# Designing a nanobody against dihydropteroate synthase

Target, dihydropteroate synthase from an unclassified Methanothrix: MGVGEGGSRALGGKGSFRTLAVRGLTSMEAIVIKQEMLARGGDAAIPMGALRCDPGEMEILILGTLTQIQGLIKNLMGQPFQLPAVARAIGEALERLEDPKRYW

Starting nanobody, numbered sequentially along the chain: QVQLQESGGGLVQAGGSLRLSCKASGILFSKYVMTWYRQAPGKERELVALITPGGDTYTVDSVKGRFTISRDNVQNTVYLEMNNLKPEDTAVYYCNADDLVLSRAYWGQGTQVTVSS

Nothing here is measured in a lab: the structures and the effect of every substitution are computed predictions.

## CDR3 and CDR2 at the rim

If we introduce S103H, should we expect the binder to improve? No, expect no meaningful change. Ser103 in CDR3 only grazes the target's Asp43, while the larger histidine rests against Ala45 on the same strand. That contact brings no evident benefit, and the starting design remains the baseline, the best design so far.

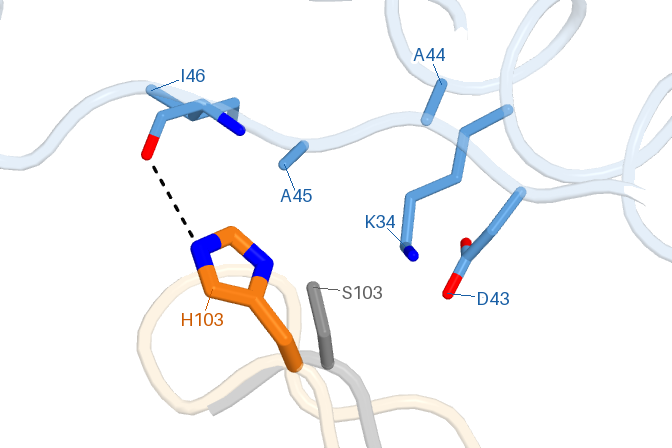
S103H, with the old side chain in gray, the new one in orange, and target residues Lys34, Asp43, Ala44, Ala45 and Ile46 in blue. Throughout, dashed lines are the polar contacts of just the one model drawn; the text follows the consensus of the predictions, so the two can differ.

Does T57M affect how the nanobody binds? It is not predicted to. Thr57 in CDR2 brushes the target's Met28, and methionine, though longer and more hydrophobic, does no more. The substitution is not kept.

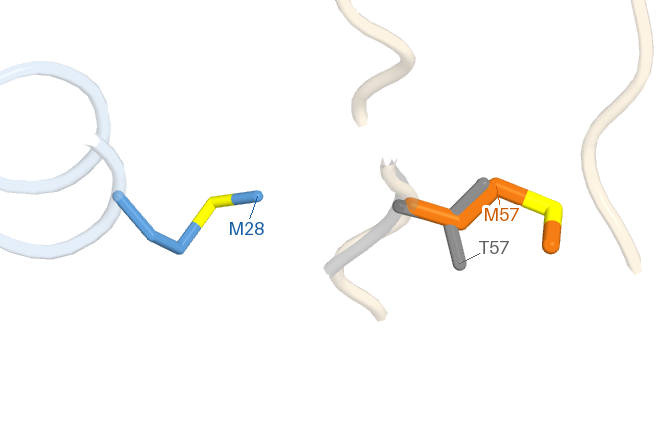
T57M beside the target's Met28.

How would you characterise the effect of A105N? It is favourable: predicted binding improves. Ala105 in CDR3 scarcely reaches the target's helical Leu38, whereas asparagine lies against it. Since leucine's side chain cannot form hydrogen bonds, the gain probably comes from added reach. This candidate becomes the baseline.

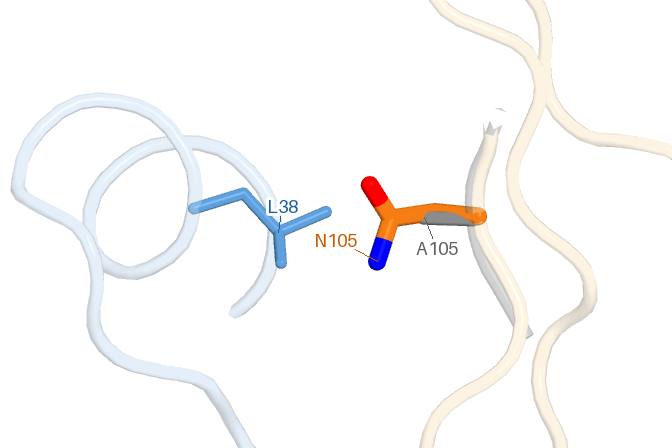
A105N beside the target's Leu38.

## Facing the target's Met28 to Leu38

Should we expect an improvement from T52Y, N96D, L102I and S103P together? No, expect a large decline. In the baseline, Thr52 in CDR2 lightly touches the target's Met28 and Ile31, and Asn96 in CDR3 its Gln35 and Leu38. The candidate docks differently: Tyr52 lies against the target's Lys74, Met77 and Gly78, hydrogen bonding to the backbone there, and Asp96 forms a salt bridge with Lys74. Binder position 102 stays unengaged, and Pro103 loses serine's faint contact with the target's Asp43. Attractive new contacts need not make up for leaving the earlier pose, and the baseline stands.

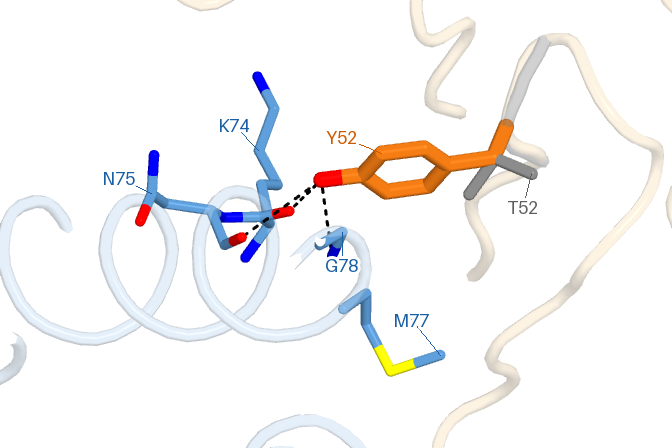
T52Y with target residues Lys74, Asn75, Met77 and Gly78, the old binder laid onto the new pose.

Do T52W, T57V, N96T and L100Q affect binding? They seem to: predicted binding weakens greatly. The candidate cannot be placed reliably, so its contacts are unknown. The old residues at 52, 57 and 96 only skim the target, but Leu100 in CDR3 nestles against its Ile31 and Ile46. A polar glutamine side chain may suit that hydrophobic spot poorly, or tryptophan may be too bulky at 52. Neither idea is tested alone, and nothing is kept.

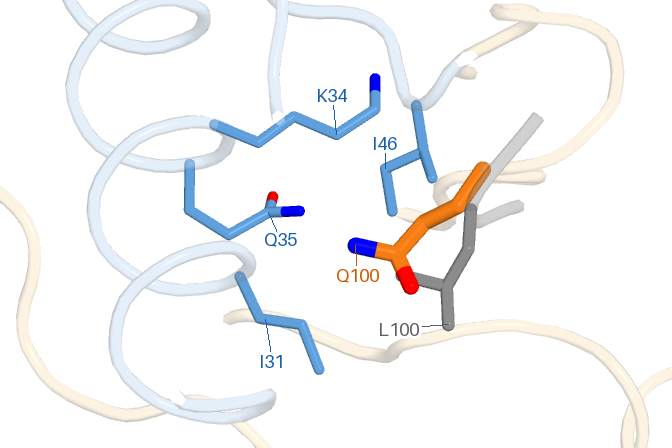
L100Q laid onto the baseline's pose, with target residues Ile31, Lys34, Gln35 and Ile46.

What is the effect of V33Y with D98E? It is strongly unfavourable: modelled binding suffers. In the baseline, Val33 in CDR1 meets the target's Ile31, while Asp98 in CDR3 forms a salt bridge with its Lys34, hydrogen bonds to Gln35 and touches Leu38. No dependable pose emerges for the candidate. Glutamate preserves the charge, but both new side chains are larger, so crowding is a plausible cause. The baseline is unchanged.

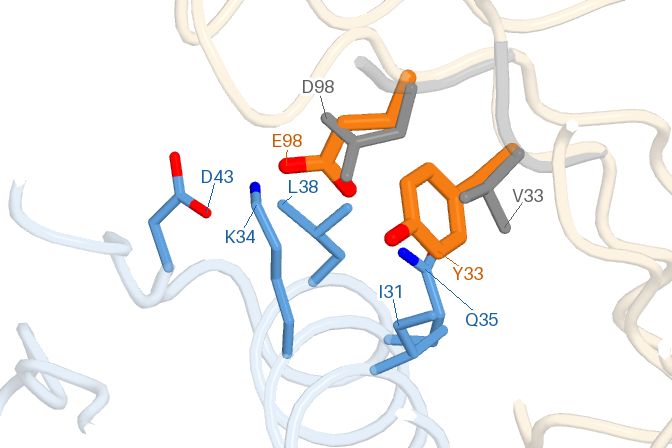
D98E and V33Y laid onto the baseline's pose, with target residues Ile31, Lys34, Gln35, Leu38 and Asp43.

If we introduce L50F and V101S, should the binder improve? Yes, improvement is expected. Phe50 in CDR2 covers the same target residues as leucine (Met28, Ile31, Val32 and Gln35), and its ring may fill this mostly hydrophobic patch more fully. Val101 has no stable contact, whereas Ser101 makes a backbone hydrogen bond with the target's Lys34.

Further along CDR3, Leu102 now settles against the target's Asp43 and Leu63, and Ser103 gains a backbone hydrogen bond with Asp43, although the binder's Tyr58 loses the target's Met28. The credit cannot be divided, and both substitutions enter the baseline.

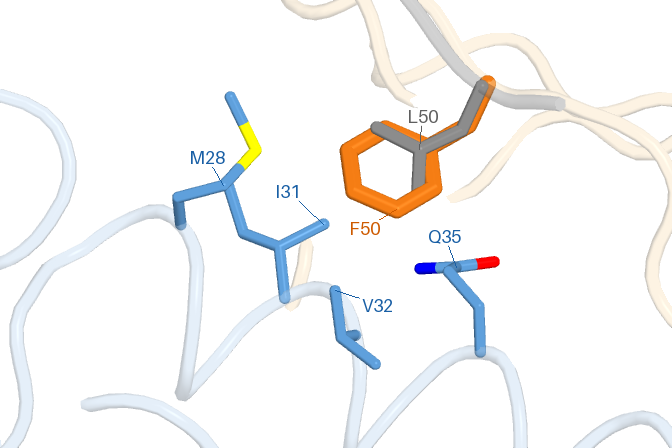
L50F with target residues Met28, Ile31, Val32 and Gln35.

## CDR3 along the target's strands

Do K31R, T57F, S101N and L102A change how the nanobody binds? They don't appear to in the prediction. Binder position 31 stays clear of the target, and Phe57 merely brushes its Met28, as threonine does. Asn101 loses the bond to the target's Lys34, Ala102 gives up leucine's contacts with Asp43, Ala45 and Leu63, and the binder's Ser103 loses its bond to Asp43. The contacts do not explain why this costs so little, though it suggests that these interactions are dispensable. The baseline stays.

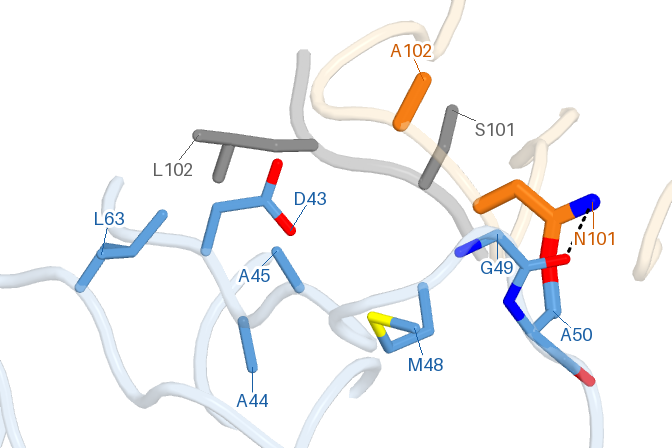
L102A and S101N with target residues including Asp43, Ala45, Met48 and Leu63.

How would you describe the effect of T35V, S101R, L102Q and S103I? It is unfavourable: predicted binding suffers badly. Thr35 in CDR1 hydrogen bonds to the target's Gln35; valine, similar in shape but without a hydroxyl, can only rest against it. The binder's Tyr37 also loses its packing against Gln35, and Asp98 its contact with the target's Leu38.

In CDR3, Arg101 trades the bond to the target's Lys34 for contact with Met48, Gln102 leaves the strands and only grazes Lys34, and Ile103 replaces a backbone bond with packing against Asp43 and Leu63. Because the previous candidate tolerates similar CDR3 losses, the missing hydroxyl is a reasonable but unproven suspect. Nothing is carried forward.

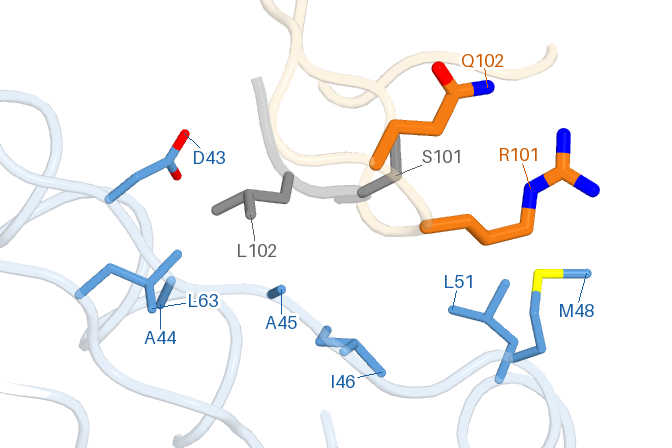
L102Q and S101R with target residues including Asp43, Ala45, Met48 and Leu63.

## CDR2 and the target's Gln79 to Phe81 loop

Should we expect P53I to improve the binder? No, expect no meaningful change. Neither proline nor isoleucine at this CDR2 position holds a steady contact, so the new hydrophobic side chain apparently finds no partner. Pro53 stays.

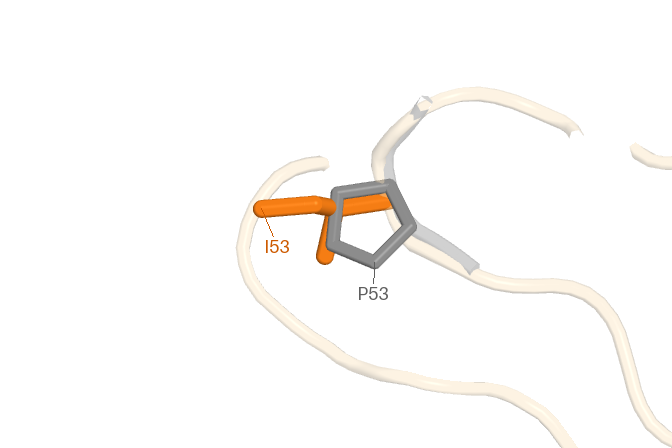
P53I, with no target residue close enough to be drawn.

Is binding affected by P53T, Y58H, D98L and N105Q? It seems so: predicted binding is much weaker. Tyr58 in CDR2 lies against the target's Val32, Pro80 and Phe81 and hydrogen bonds to Gln79, whereas His58 only skims Met28. Nonpolar Leu98 cannot keep aspartate's salt bridge to the target's Lys34 or its bond to Gln35. Thr53 remains unengaged, and Gln105 still meets the target's Leu38.

The pose shifts, costing framework residues Tyr37 and Leu47 contacts around the target's Gln35 and Ala39. New hydrogen bonds from the binder's Ser103 to Lys34 and Asp43 do not compensate, and the baseline stands.

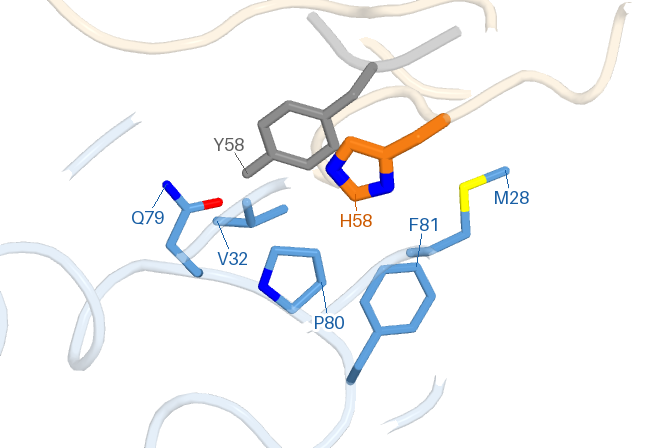
Y58H with target residues Met28, Val32, Gln79, Pro80 and Phe81.

What effect does Y58L have alone? It is neutral: predicted binding is essentially unaltered. Leucine loses the hydrogen bond to the target's Gln79 and touches Met28, Val32 and the loop only lightly. Tyrosine's contacts therefore seem less important than they look, which hints that the previous decline may owe more to D98L, although histidine need not behave like leucine. The baseline keeps Tyr58.

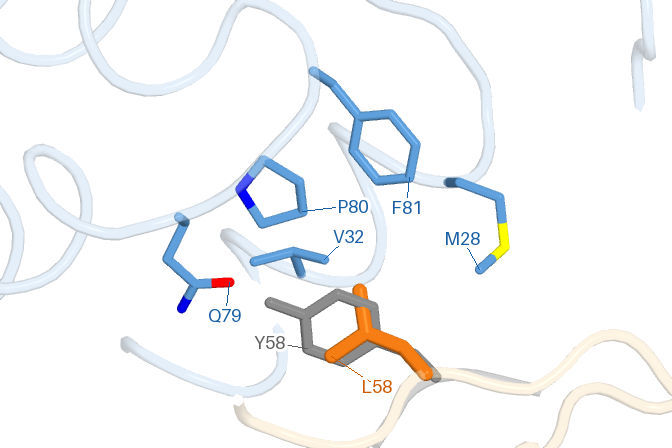
Y58L with target residues Met28, Val32, Gln79, Pro80 and Phe81.

## Around the target's Lys34 and Gln35

If we introduce K31L, T35S, D99W and L100Y, should the binder improve? No, expect a steep decline. In the baseline, Lys31 and Asp99 have no lasting contacts, Thr35 bonds to the target's Gln35, and Leu100 sits among its Ile31, Lys34 and Ile46. The candidate's placement is too uncertain to read. Adjacent large aromatics might crowd the site or reshape CDR3, but the other substitutions could also contribute. None is kept.

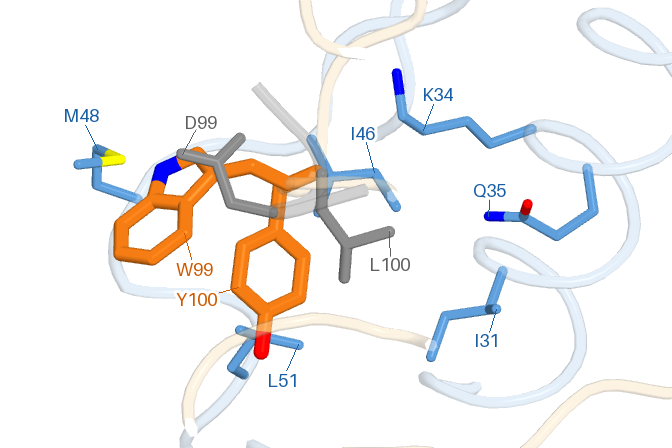
L100Y and D99W laid onto the baseline's pose, with target residues including Ile31, Lys34, Gln35 and Ile46.

Do D56Q, D98N, L100G and N105T affect binding? They seem to: predicted binding improves. Gly100 gives up leucine's packing, but its backbone hydrogen bonds to the target's Lys34 and to the backbone of Ile46. Having no side chain probably lets the loop approach more closely. Asn98 loses the salt bridge yet still touches the target's Lys34 and bonds to Gln35, so a negative charge is not essential here.

Gln56 in CDR2 reaches the target's Cys53, where aspartate only grazes Met28, and Thr105 maintains contact with Leu38. Elsewhere, the binder's Val33, Tyr58 and Leu102 gain the target's Leu51, Met28 and Ala44 respectively, while Tyr37 loses its bond to the Gln35 side chain and Ser103 its bond to Asp43. No single substitution can be credited, and all four enter the baseline.

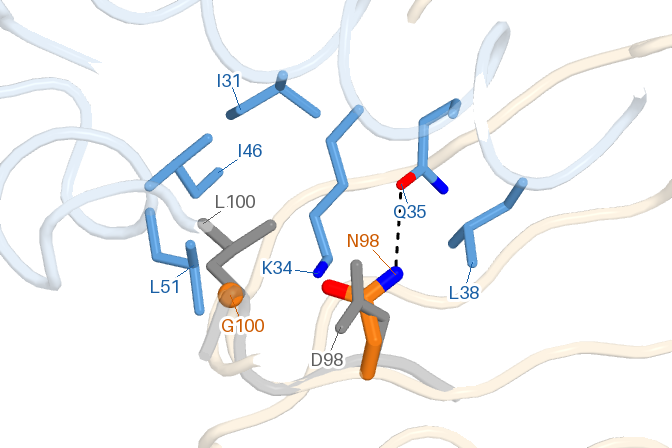
L100G and D98N with target residues Ile31, Lys34, Gln35, Leu38, Ile46 and Leu51.

## CDR2 beside the target's Met28

How would you characterise Y58G with N98R? The pair is very unfavourable: computed binding suffers, and no trustworthy pose is found. Glycine removes the ring that covers the target's Met28, Val32, Pro80 and Phe81, along with the bond to Gln79, and may loosen CDR2. Arginine replaces a compact partner for the target's Gln35 with a long, positive side chain that Lys34 could repel. Either or both may be responsible, and the baseline stays.

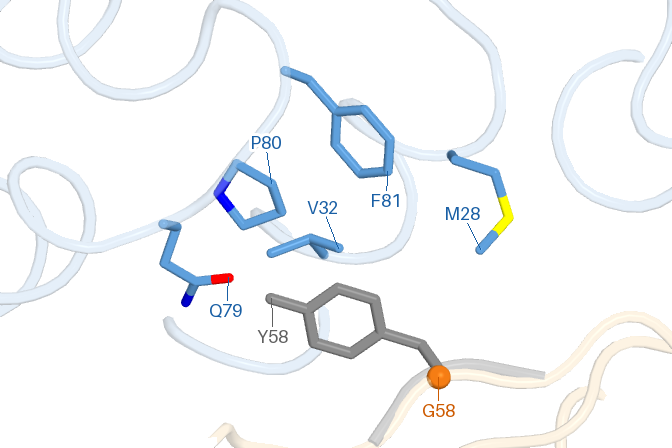
Y58G laid onto the baseline's pose, with target residues Met28, Val32, Gln79, Pro80 and Phe81.

Should we expect T57S to improve the binder? No, expect about the same binding. Serine brushes the target's Met28 just as threonine does, and a new contact between the binder's Thr52 and the target's Cys53 makes no evident difference. Thr57 stays.

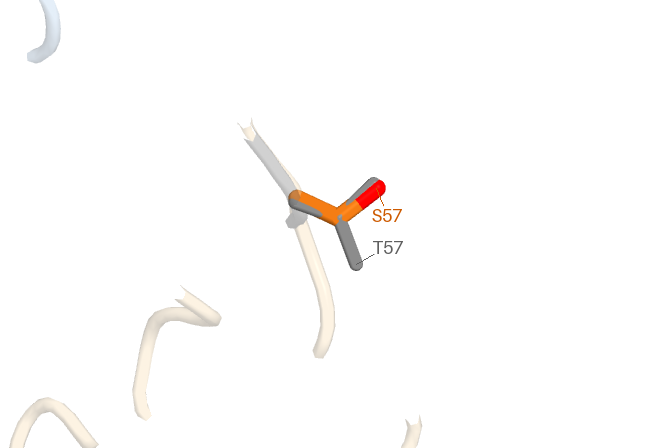
T57S, with no target residue close enough to be drawn.

## What this target wants from a binder

The best design carries L50F, D56Q, D98N, L100G, V101S and A105T, the last by way of asparagine. It is predicted to bind far better than the start, with a confidently modelled interface.

Its sequence: QVQLQESGGGLVQAGGSLRLSCKASGILFSKYVMTWYRQAPGKERELVAFITPGGQTYTVDSVKGRFTISRDNVQNTVYLEMNNLKPEDTAVYYCNANDGSLSRTYWGQGTQVTVSS

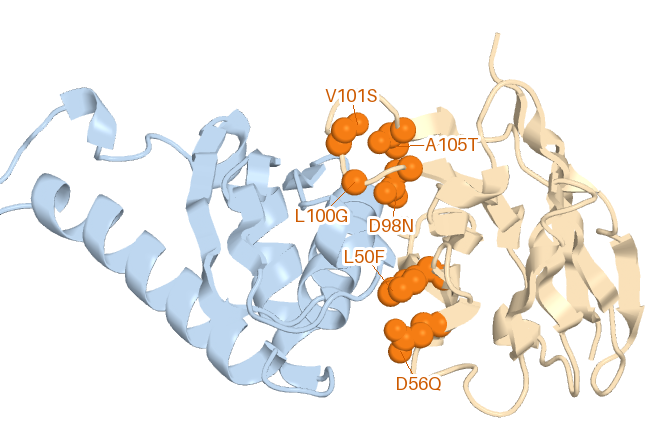
The whole final complex, with the target in pale blue, the binder in pale orange, and side chains that differ from the start as orange spheres.

The predictions favour an interface centred on the target's Gln35, with hydrogen bonds from the binder's Thr35 and Asn98 to its side chain and from Tyr37 to its backbone, and with Leu47 packed alongside. A large hydrophobic residue at binder position 50, here phenylalanine, covers the target's Met28, Ile31 and Val32. Tyr58 extends that cover, though leucine is tolerated.

In CDR3, they favour a short polar residue at 98, aspartate or asparagine, and backbone bonds to the target's Lys34 and Ile46, here supplied by Gly100 and Ser101. Position 105 benefits from enough side chain to reach the target's Leu38; A105N is the only gain traced to a single substitution. Positions 53 and 57 offer little when changed alone, and Leu102's contacts appear optional.

The predictions disfavour candidates with longer or nonpolar residues at 98, glutamine or tyrosine at 100, large aromatics at 33 or 52, or a replacement for Thr35. Each of these appears only alongside other substitutions, so each is a caution rather than an established cause.